# Reading substitutions in an antibody Fv against DsbH

The target is the disulfide bond reductase DsbH from Bacteroidota, possibly a single domain of it: MKLLSLFIVFALLPINWEPDFNNAKKTAEKDHKLILLNFSGSDWCGPCIVLRRDYLESPAFTDMANENLVLVNADFPRKKKNMGPPEQIKRNEALAETYNKEGSFPLTLLLDAQGKVLKTWHGKPESSPEQWTAEIKAICESRK

The starting antibody has these heavy and light variable domains: VH: QITLKESGPTLVKPTQTLTLTCTVSGFSFKRYVYHWIRQPPGKALEWLGVIRFADYKRYNAAFMSRLTITKDNSKNQVVLTMNNMDPVDTATYYCARSKFYSYLLDYWGQGTLVTVSS VL: DIQMTQSPSSLSASVGDRVTITCKASQDIYINIAWYQQKPGKAPKLLIYDADDRHTGVPDRFSGSGYGTDFTFTISSLQPEDIATYFCQQSDYKTWTFGQGTKLEIK

The predicted pose of the binder on its target:
């Protein structure tokens, strides 16, 4: 096992987001976690950018999420250079057909391992990152 | 070749119901959302409404009492129905598409002029 | 609903002139504005999106700028084929709103 390989991998992954929702459901079932599904427009949606930077990347959220959540981000960038592979685009569109029918951005959902919606947040939260994190954690704990 | 084409009557009498059909080709119909927009002669564009996934709809409040938008995925068609037509509804009617996550109307039909008169 | 106030309503300019059109949004729309060209008897055609990005195939003389509520569309050197009506558009994903349009004529 080479230390150089581990150094490169760990330096590049600040948040562990699962690209495939079917895998997210399997992981959530196995690990007794909930799924947080976020719909984002990373290169055009101002409130989405604020949500990511100030909430989803905050230490309070990431510490709680590592213990309680499987994270799925359905991103819809507009610039060609930011587009993911075609199969990822199709997966994200399929999620929107199921969970974001009215086209809200940002839209954040808390789901169980079977994909049942437990809670929905429209837009950037009005509460602080710590308060929002505590709300999510309370829901996760109520289902243990 | 991406195309959208509006079809339907070009003359409608006051109080009648207008039905217009937008037929699309050259792209995956289900991967887009569809809009109807109109332009009265010499006037500004007016957005009428949009139909999205699972037939979720939004209408301009000024028209919502008499406006219905539907779609048929098997025929690649979007249908505008507008009740109780009046001469002030005389306009060119366009269909257009956007991606679900985009506000951009990147392709439009050629438009069809609908005249409302006795 | 968010209103788009476009000015001027009409404009007359010479070939080679720099042309500037503005739109003001009634609320902060970040960069989420598009600009369209419409020639007589034709459907509108997208030119600029996300305030300053040119759509594929749009000549370099067309540009946009702005942020928040105040947006500008510019033709750096007017050409004879640029005779058209130009308008801005935004959406909050509930409604789509167009500016009133600017009719551009060549002197």
């Amino acid at each position: 096992m080479k230390l150089l390989s581990l150094f490169i991998v760990f330096a590049l992954l600040p948040i562990n987001w699962e690209p495939d929702f079917n895998n997210a459901k399997k992981t959530a079932e196995k690990d007794h976690k909930l799924i947080l599904l976020n719909f984002s427009g990373s290169d055009w949606c101002g409130p989405c950018i604020v949500l990511r930077r100030d909430y989803l990347e905050s230490p309070a959220f990431t510490d709680m999420a590592n213990e309680n959540l499987v994270l799925v981000n359905a991103d819809f960038p507009r610039k060609k250079k930011n587009m993911g592979p075609p199969e990822q685009i199709k997966r994200n569109e399929a999620l929107a057909e199921t969970y974001n029918k009215e086209g809200s951005f940002p839209l954040t959902l808390l789901l169980d391992a079977q994909g049942k919606v437990l809670k929905t947040w429209h837009g950037k939260p009005e509460s602080s990152p710590e308060q929002w994190t505590a709300e999510i954690k309370a829901i996760c704990e109520s289902r243990k | 070749q991406i195309t959208l084409k509006e079809s339907g009557p070009t003359l409608v009498k006051p109080t009648q119901t207008l039905t217009l059909t937008c037929t699309v080709s050259g792209f995956s119909f289900k991967r887009y959302v569809y809009h109807w927009i109109r332009q009265p002669p010499g006037k500004a564009l007016e957005w009428l409404g949009v139909i999205r996934f699972a037939d979720y709809k939004r209408y301009n409040a000024a028209f919502m009492s008499r406006l219905t938008i539907t779609k048929d995925n098997s025929k690649n068609q979007v249908v505008l129905t507008m009740n109780n037509m009046d001469p002030v509804d005389t306009a060119t009617y366009y269909c257009a598409r956007s991606k679900f996550y985009s506000y951009l109307l990147d392709y439009w039909g050629q438009g069809t002029l609908v005249t409302v008169s006795s | 609903d968010i209103q788009m106030t476009q000015s001027p309503s009409s404009l007359s300019a010479s070939v080679g002139d720099r042309v500037t059109i503005t739109c003001k949004a009634s609320q902060d729309i970040y960069i989420n504005i598009a600009w369209y060209q419409q020639k007589p008897g034709k459907a509108p055609k997208l030119l600029i999106y996300d305030a300053d990005d040119r759509h594929t195939g749009v000549p370099d003389r067309f540009s946009g700028s702005g942020y928040g509520t105040d947006f500008t569309f510019t033709i750096s050197s007017l050409q004879p084929e640029d005779i058209a009506t130009y308008f801005c558009q935004q959406s909050d994903y509930k409604t789509w709103t167009f500016g009133q349009g600017t009719k551009l004529e060549i002197k």

Numbering runs sequentially along each chain rather than following an antibody scheme. Antibody residues are marked heavy or light, and unmarked residues belong to the target.

The site combines loops and helix. The loops present aromatic W44, F76 and F105 alongside charged R78, K79, K101 and E102, while E93, A96 and E97 are helical.

All structures and binding outcomes here come from computed models of the complex, not from measurements. Each variant is built on and compared with the template, the best design so far.

## Heavy F100→Y / light Y30→E

Heavy F100, in CDR-H3, nestles among F76, A96, N100, G103 and F105. Light Y30, in CDR-L1, rests against W44. Does this variant hold the target more tightly? Seemingly not; its predicted grip stays similar, and the template stands.

The new tyrosine keeps the ring contacts and adds hydrogen bonding to N100. However, the glutamate leaves W44, light N32 loses its bond to the W44 backbone, and heavy K99 loses its salt bridge with E93. Gains and losses may cancel.

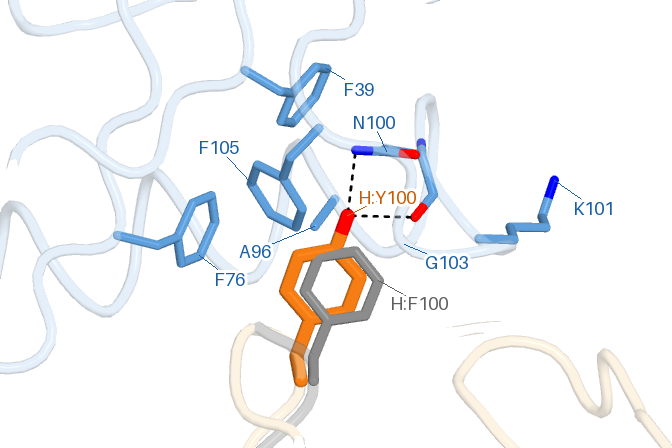
Heavy F100→Y, with the old side chain gray, the new one orange, and target residues including F76, N100 and F105 blue. The close-ups each come from a single predicted structure, whose polar contacts are dashed; a bond that most other predictions lack is treated as absent in the text.

## Heavy Y101→N / light Y93→W

Heavy Y101, in CDR-H3, lies against F76 and F105. Light Y93, in CDR-L3, touches W44 and hydrogen-bonds to R78. Would this variant bind more weakly than the template, or more strongly? Probably neither; the predictions are roughly equal, and the template stays.

Asparagine still meets both phenylalanines and adds backbone-mediated hydrogen bonds with F76 and R78, perhaps compensating for its smaller size. Tryptophan keeps the W44 contact without the bond to R78, and the salt bridge from heavy K99 to E93 disappears.

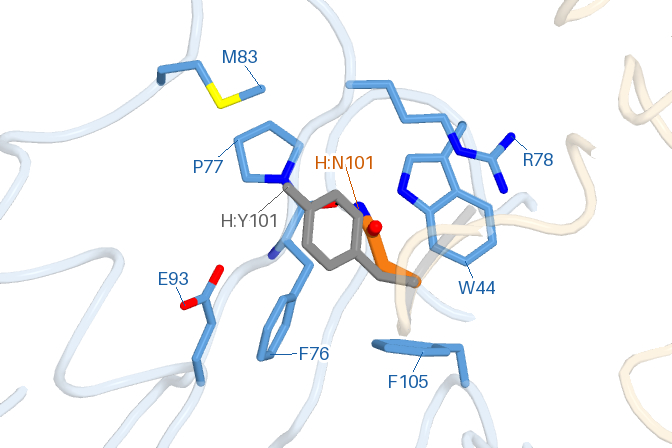
Heavy Y101→N, shown with target F76, R78 and F105.

## Heavy R31→H / heavy Y103→W

Heavy R31, in CDR-H1, forms a salt bridge with E93, while heavy Y103, in CDR-H3, leans on R78. Is binding worse or better with these substitutions? Neither; it is predicted to be about unchanged, and they are not kept.

Histidine only grazes E97, tryptophan preserves the R78 contact, and heavy F53 gains contact with K101. The lost salt bridge seems dispensable in this combination.

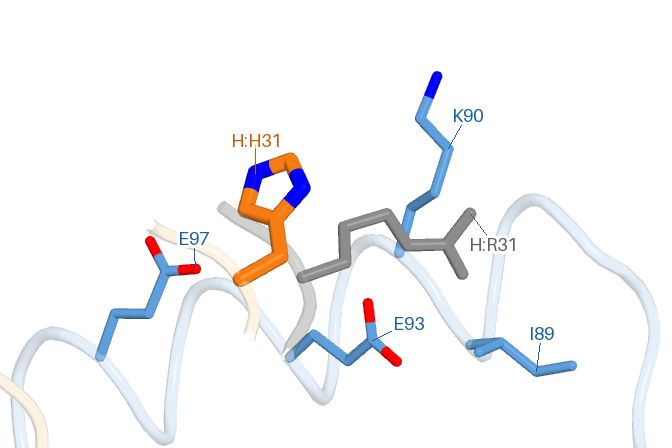
Heavy R31→H, shown with target K90, E93 and E97.

## Heavy A54→Q / heavy F100→N / light N32→Y

Heavy A54, in CDR-H2, touches K101, and heavy F100 sits by F76 and F105. Light N32, in CDR-L1, hydrogen-bonds to R78 and the W44 backbone. Would these substitutions disrupt binding? Yes, predicted binding is severely disrupted, so the template stays.

No reliable binding arrangement emerges. Putting polar asparagine on a hydrophobic patch may be costly, and tyrosine may crowd W44, but the effects cannot be separated.

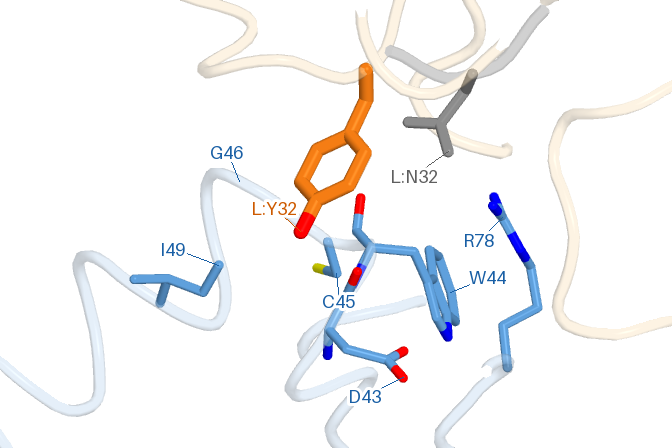
Light N32→Y, shown with target W44 and R78.

## Light D50→W

Light D50, in CDR-L2, forms a salt bridge with R78. What happens to binding with tryptophan here? The models suggest it stays put, and the template is retained.

The ring lies against R78, and the residue's backbone bonds to K79. Heavy F53 gains contact with K101 and heavy Y101 with E93, while heavy R31, heavy Y103 and light Y30 lose contacts. New packing may roughly repay the lost charge pairing.

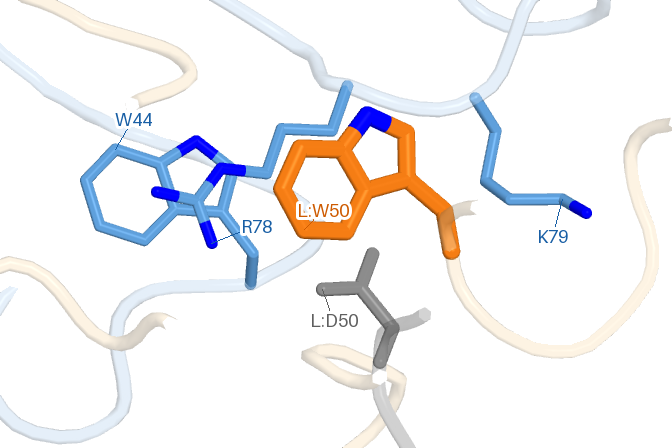
Light D50→W, shown with target W44, R78 and K79.

## Heavy R52→V / heavy F53→N / heavy F100→V

In CDR-H2, heavy R52 bonds to the E102 backbone and heavy F53 rests on E97. Heavy F100 covers the patch around F76. Judge this variant: does binding drop? Yes, predicted binding drops steeply, and the variant is set aside.

The models cannot place the antibody with confidence. All three side chains shrink, which plausibly leaves too little surface against the target.

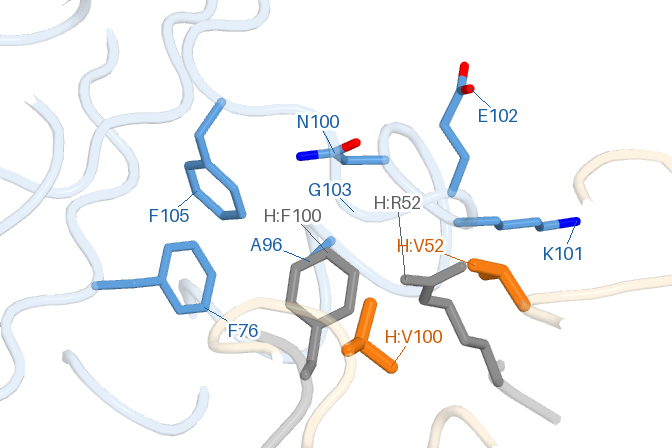
Heavy F100→V / heavy R52→V, shown with target F76, E102 and F105.

## Heavy A54→Q / heavy S102→E

Heavy A54 touches K101, while heavy S102, in CDR-H3, only brushes R78. Does this variant hold the target more tightly? Seemingly yes; its predicted grip improves, and it becomes the template.

Glutamine still touches K101, and glutamate remains at the fringe of R78. Heavy Y103 shifts from R78 to W44 and bonds to the G103 backbone, while light N32 loses its bond to R78. Negative charge near R78 might help, but the contacts do not clearly explain the gain or assign it to either substitution.

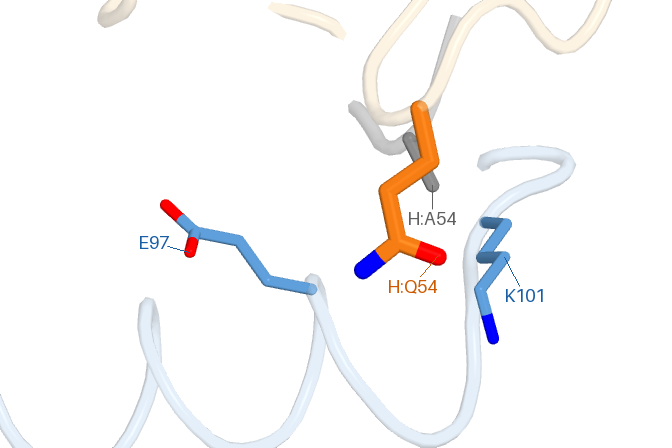
Heavy A54→Q, shown with target E97 and K101.

## Heavy R58→S / heavy Y101→L / light Y30→S

Heavy R58, in CDR-H2, scarcely reaches E102. Heavy Y101 meets F76, F105 and R78, and light Y30 now lies against W44, G46 and I49. Would this variant bind more weakly or more strongly? Far more weakly, by prediction, so the template stays.

The modelled complex is too uncertain to supply contacts. Removing aromatic rings from two parts of the interface at once may be responsible.

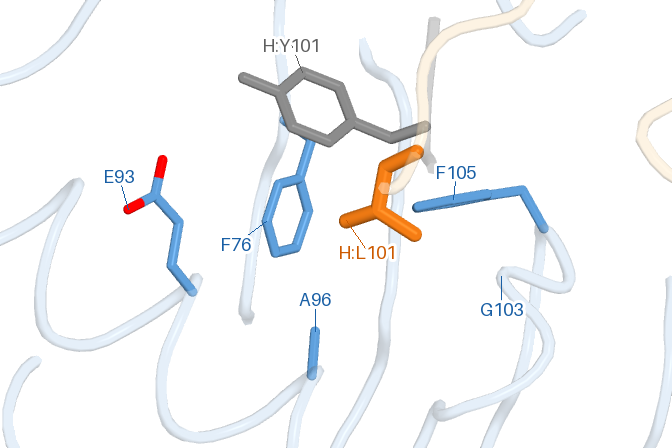
Heavy Y101→L, shown with target F76, E93 and F105.

## Light N32→L

Light N32 hydrogen-bonds to the W44 backbone. Is binding worse or better with leucine? Worse, the models predict, and asparagine is kept.

Leucine touches W44, but its side chain cannot form a hydrogen bond, and light Y30 loses contact with I49. This spot probably suits a small polar group better than a hydrophobic one of similar size.

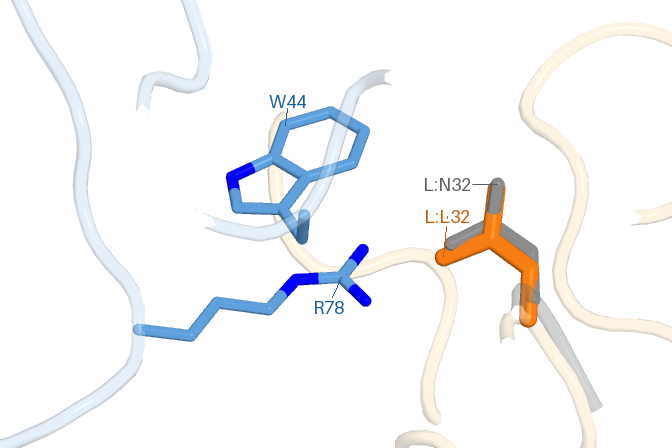
Light N32→L, shown with target W44 and R78.

## Heavy R52→L / heavy F53→L / heavy R58→L

Heavy R52 lies along E102 and bonds to its backbone, heavy F53 touches E97, and heavy R58 skims E102. Would three leucines disrupt binding? No, they greatly enhance predicted binding, and this variant becomes the template.

Heavy L52 stays against E102. Heavy L53 fits among A96, E97 and K101, bonding backbone to backbone with K101, while heavy L58 makes no lasting contact. Hydrogen bonds also form from heavy Q54 to E97, light N32 to R78, and light K94 to the E102 backbone. Together, the leucines may let CDR-H2 seat more closely.

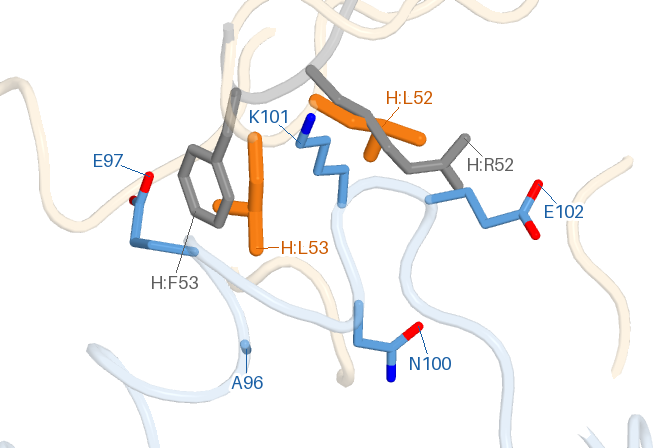
Heavy F53→L / heavy R52→L, shown with target A96, E97, K101 and E102.

## Heavy L58→R

Heavy L58 has no consistent partner on the target. What happens to binding when arginine returns? It is predicted to go down, so leucine stays.

Arginine bonds to the E102 backbone, and light K94 loses its own bond there. The two positive side chains may compete for one spot, which would explain how leucine can be preferable without making contact itself.

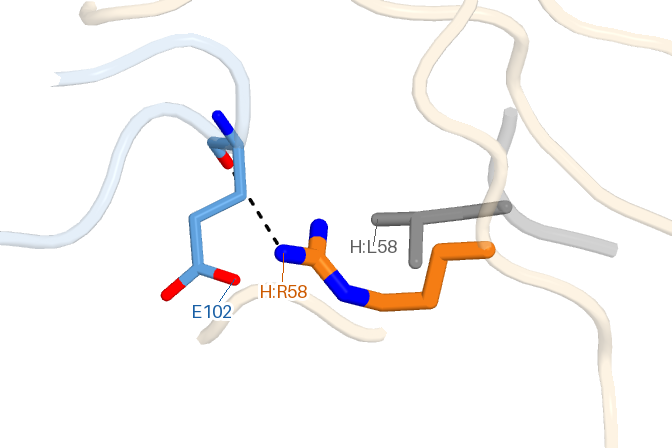
Heavy L58→R, shown with target E102.

## Heavy L53→E / heavy Y103→Q

Heavy L53 contacts A96, E97 and K101. Heavy Y103 rests on W44 and bonds to the G103 backbone. Judge this variant: does binding drop? Yes, computed binding falls sharply, and the template stands.

No dependable arrangement is found. Glutamate may be repelled by E97, and glutamine offers W44 no ring; either or both could matter.

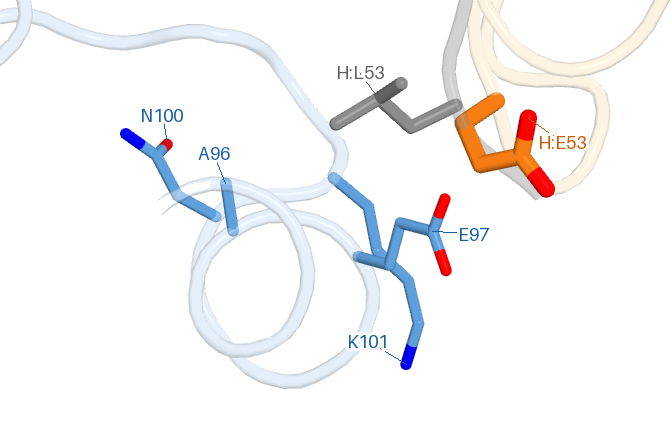
Heavy L53→E, shown with target A96, E97 and K101.

## Heavy L53→R

Heavy L53 sits by A96, between acidic E97 and basic K101. Does arginine here hold the target more tightly? Seemingly not; the modelled grip loosens greatly, and leucine is retained.

Arginine forms a salt bridge with E97 but gives up A96 and K101, and light N32 loses its bond to W44. A snug nonpolar fit appears to be worth more here than a charge pair.

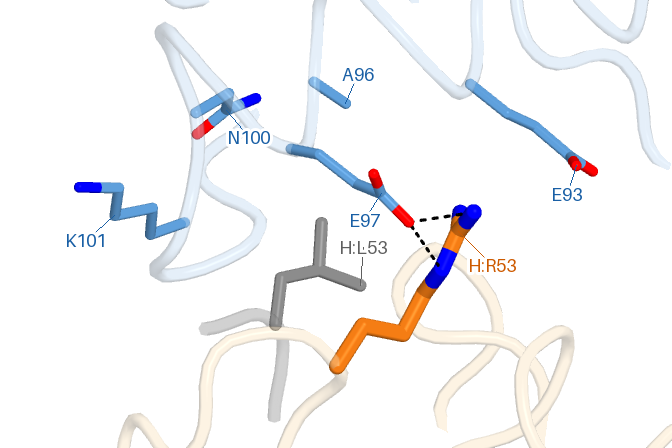
Heavy L53→R, shown with target E93, A96, E97 and K101.

## Heavy F100→P / heavy Y103→S

Heavy F100 meets F76, A96, G103 and F105, while heavy Y103 engages W44 and G103. Would this variant bind more weakly or more strongly? Much more weakly, the models suggest, and it is dropped.

The antibody finds no convincing position on the target. Two rings are gone, and proline may also distort CDR-H3, so neither substitution can be blamed alone.

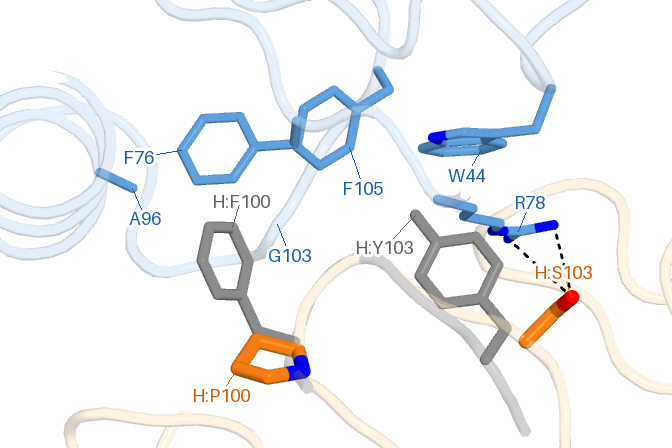
Heavy F100→P / heavy Y103→S, shown with target W44, F76, G103 and F105.

## Light D50→E

Light D50 pairs its charge with R78. Is binding worse or better with the longer glutamate? Better, by prediction, and the substitution is kept.

Glutamate preserves the salt bridge, lies against R78 and K79, and bonds to K79 through its backbone. Elsewhere, CDR-H2 loses or rearranges some hydrogen bonds, and heavy R31 approaches the similarly charged K90. The likely advantage is reach combined with charge: tryptophan offers the first and aspartate the second, but glutamate has both.

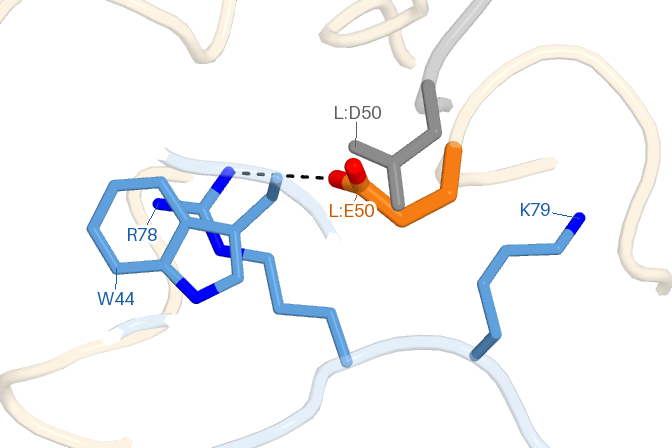
Light D50→E, shown with target W44, R78 and K79.

## What DsbH asks of a binder

The best design carries heavy R52→L / heavy F53→L / heavy A54→Q / heavy R58→L / heavy S102→E / light D50→E. Its interface is confidently modelled, and it is predicted to bind far better than the start.

Its sequence is: VH: QITLKESGPTLVKPTQTLTLTCTVSGFSFKRYVYHWIRQPPGKALEWLGVILLQDYKLYNAAFMSRLTITKDNSKNQVVLTMNNMDPVDTATYYCARSKFYEYLLDYWGQGTLVTVSS VL: DIQMTQSPSSLSASVGDRVTITCKASQDIYINIAWYQQKPGKAPKLLIYEADDRHTGVPDRFSGSGYGTDFTFTISSLQPEDIATYFCQQSDYKTWTFGQGTKLEIK

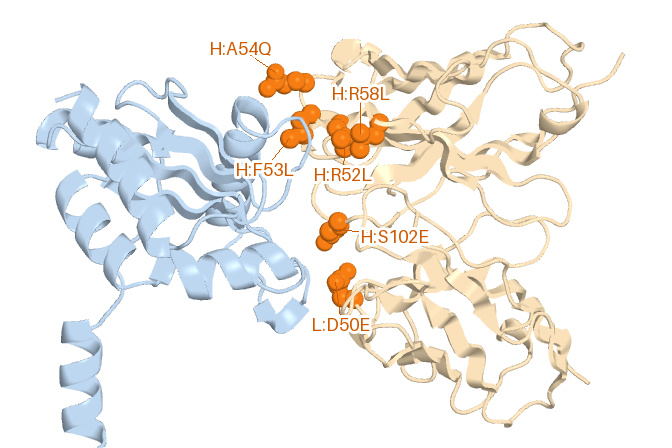
The whole final complex, with the target pale blue, the antibody pale orange, and side chains that differ from the start as orange spheres.

The predictions favor an aromatic CDR-H3, with heavy F100 and heavy Y101 against F76 and F105, and heavy Y103 against W44. This evidence comes from combined substitutions, which also show some latitude: heavy Y100, heavy N101 and heavy W103 each appear in a variant that matches its template.

In CDR-H2, they favor leucine at heavy 53 against A96, E97 and K101, and leucine over arginine at heavy 58. Heavy L52, heavy Q54 and heavy E102 accompany gains, though their individual worth is unknown. On the light chain, they favor a small hydrogen-bonding side chain at light 32 for the W44 backbone, and a long acidic one at light 50 for R78 and K79.

They argue against charge at heavy 53, leucine at light 32, and combinations that strip the ring from heavy 100 or heavy 103. They also caution against adding a salt bridge or hydrogen bond that displaces contacts already in place.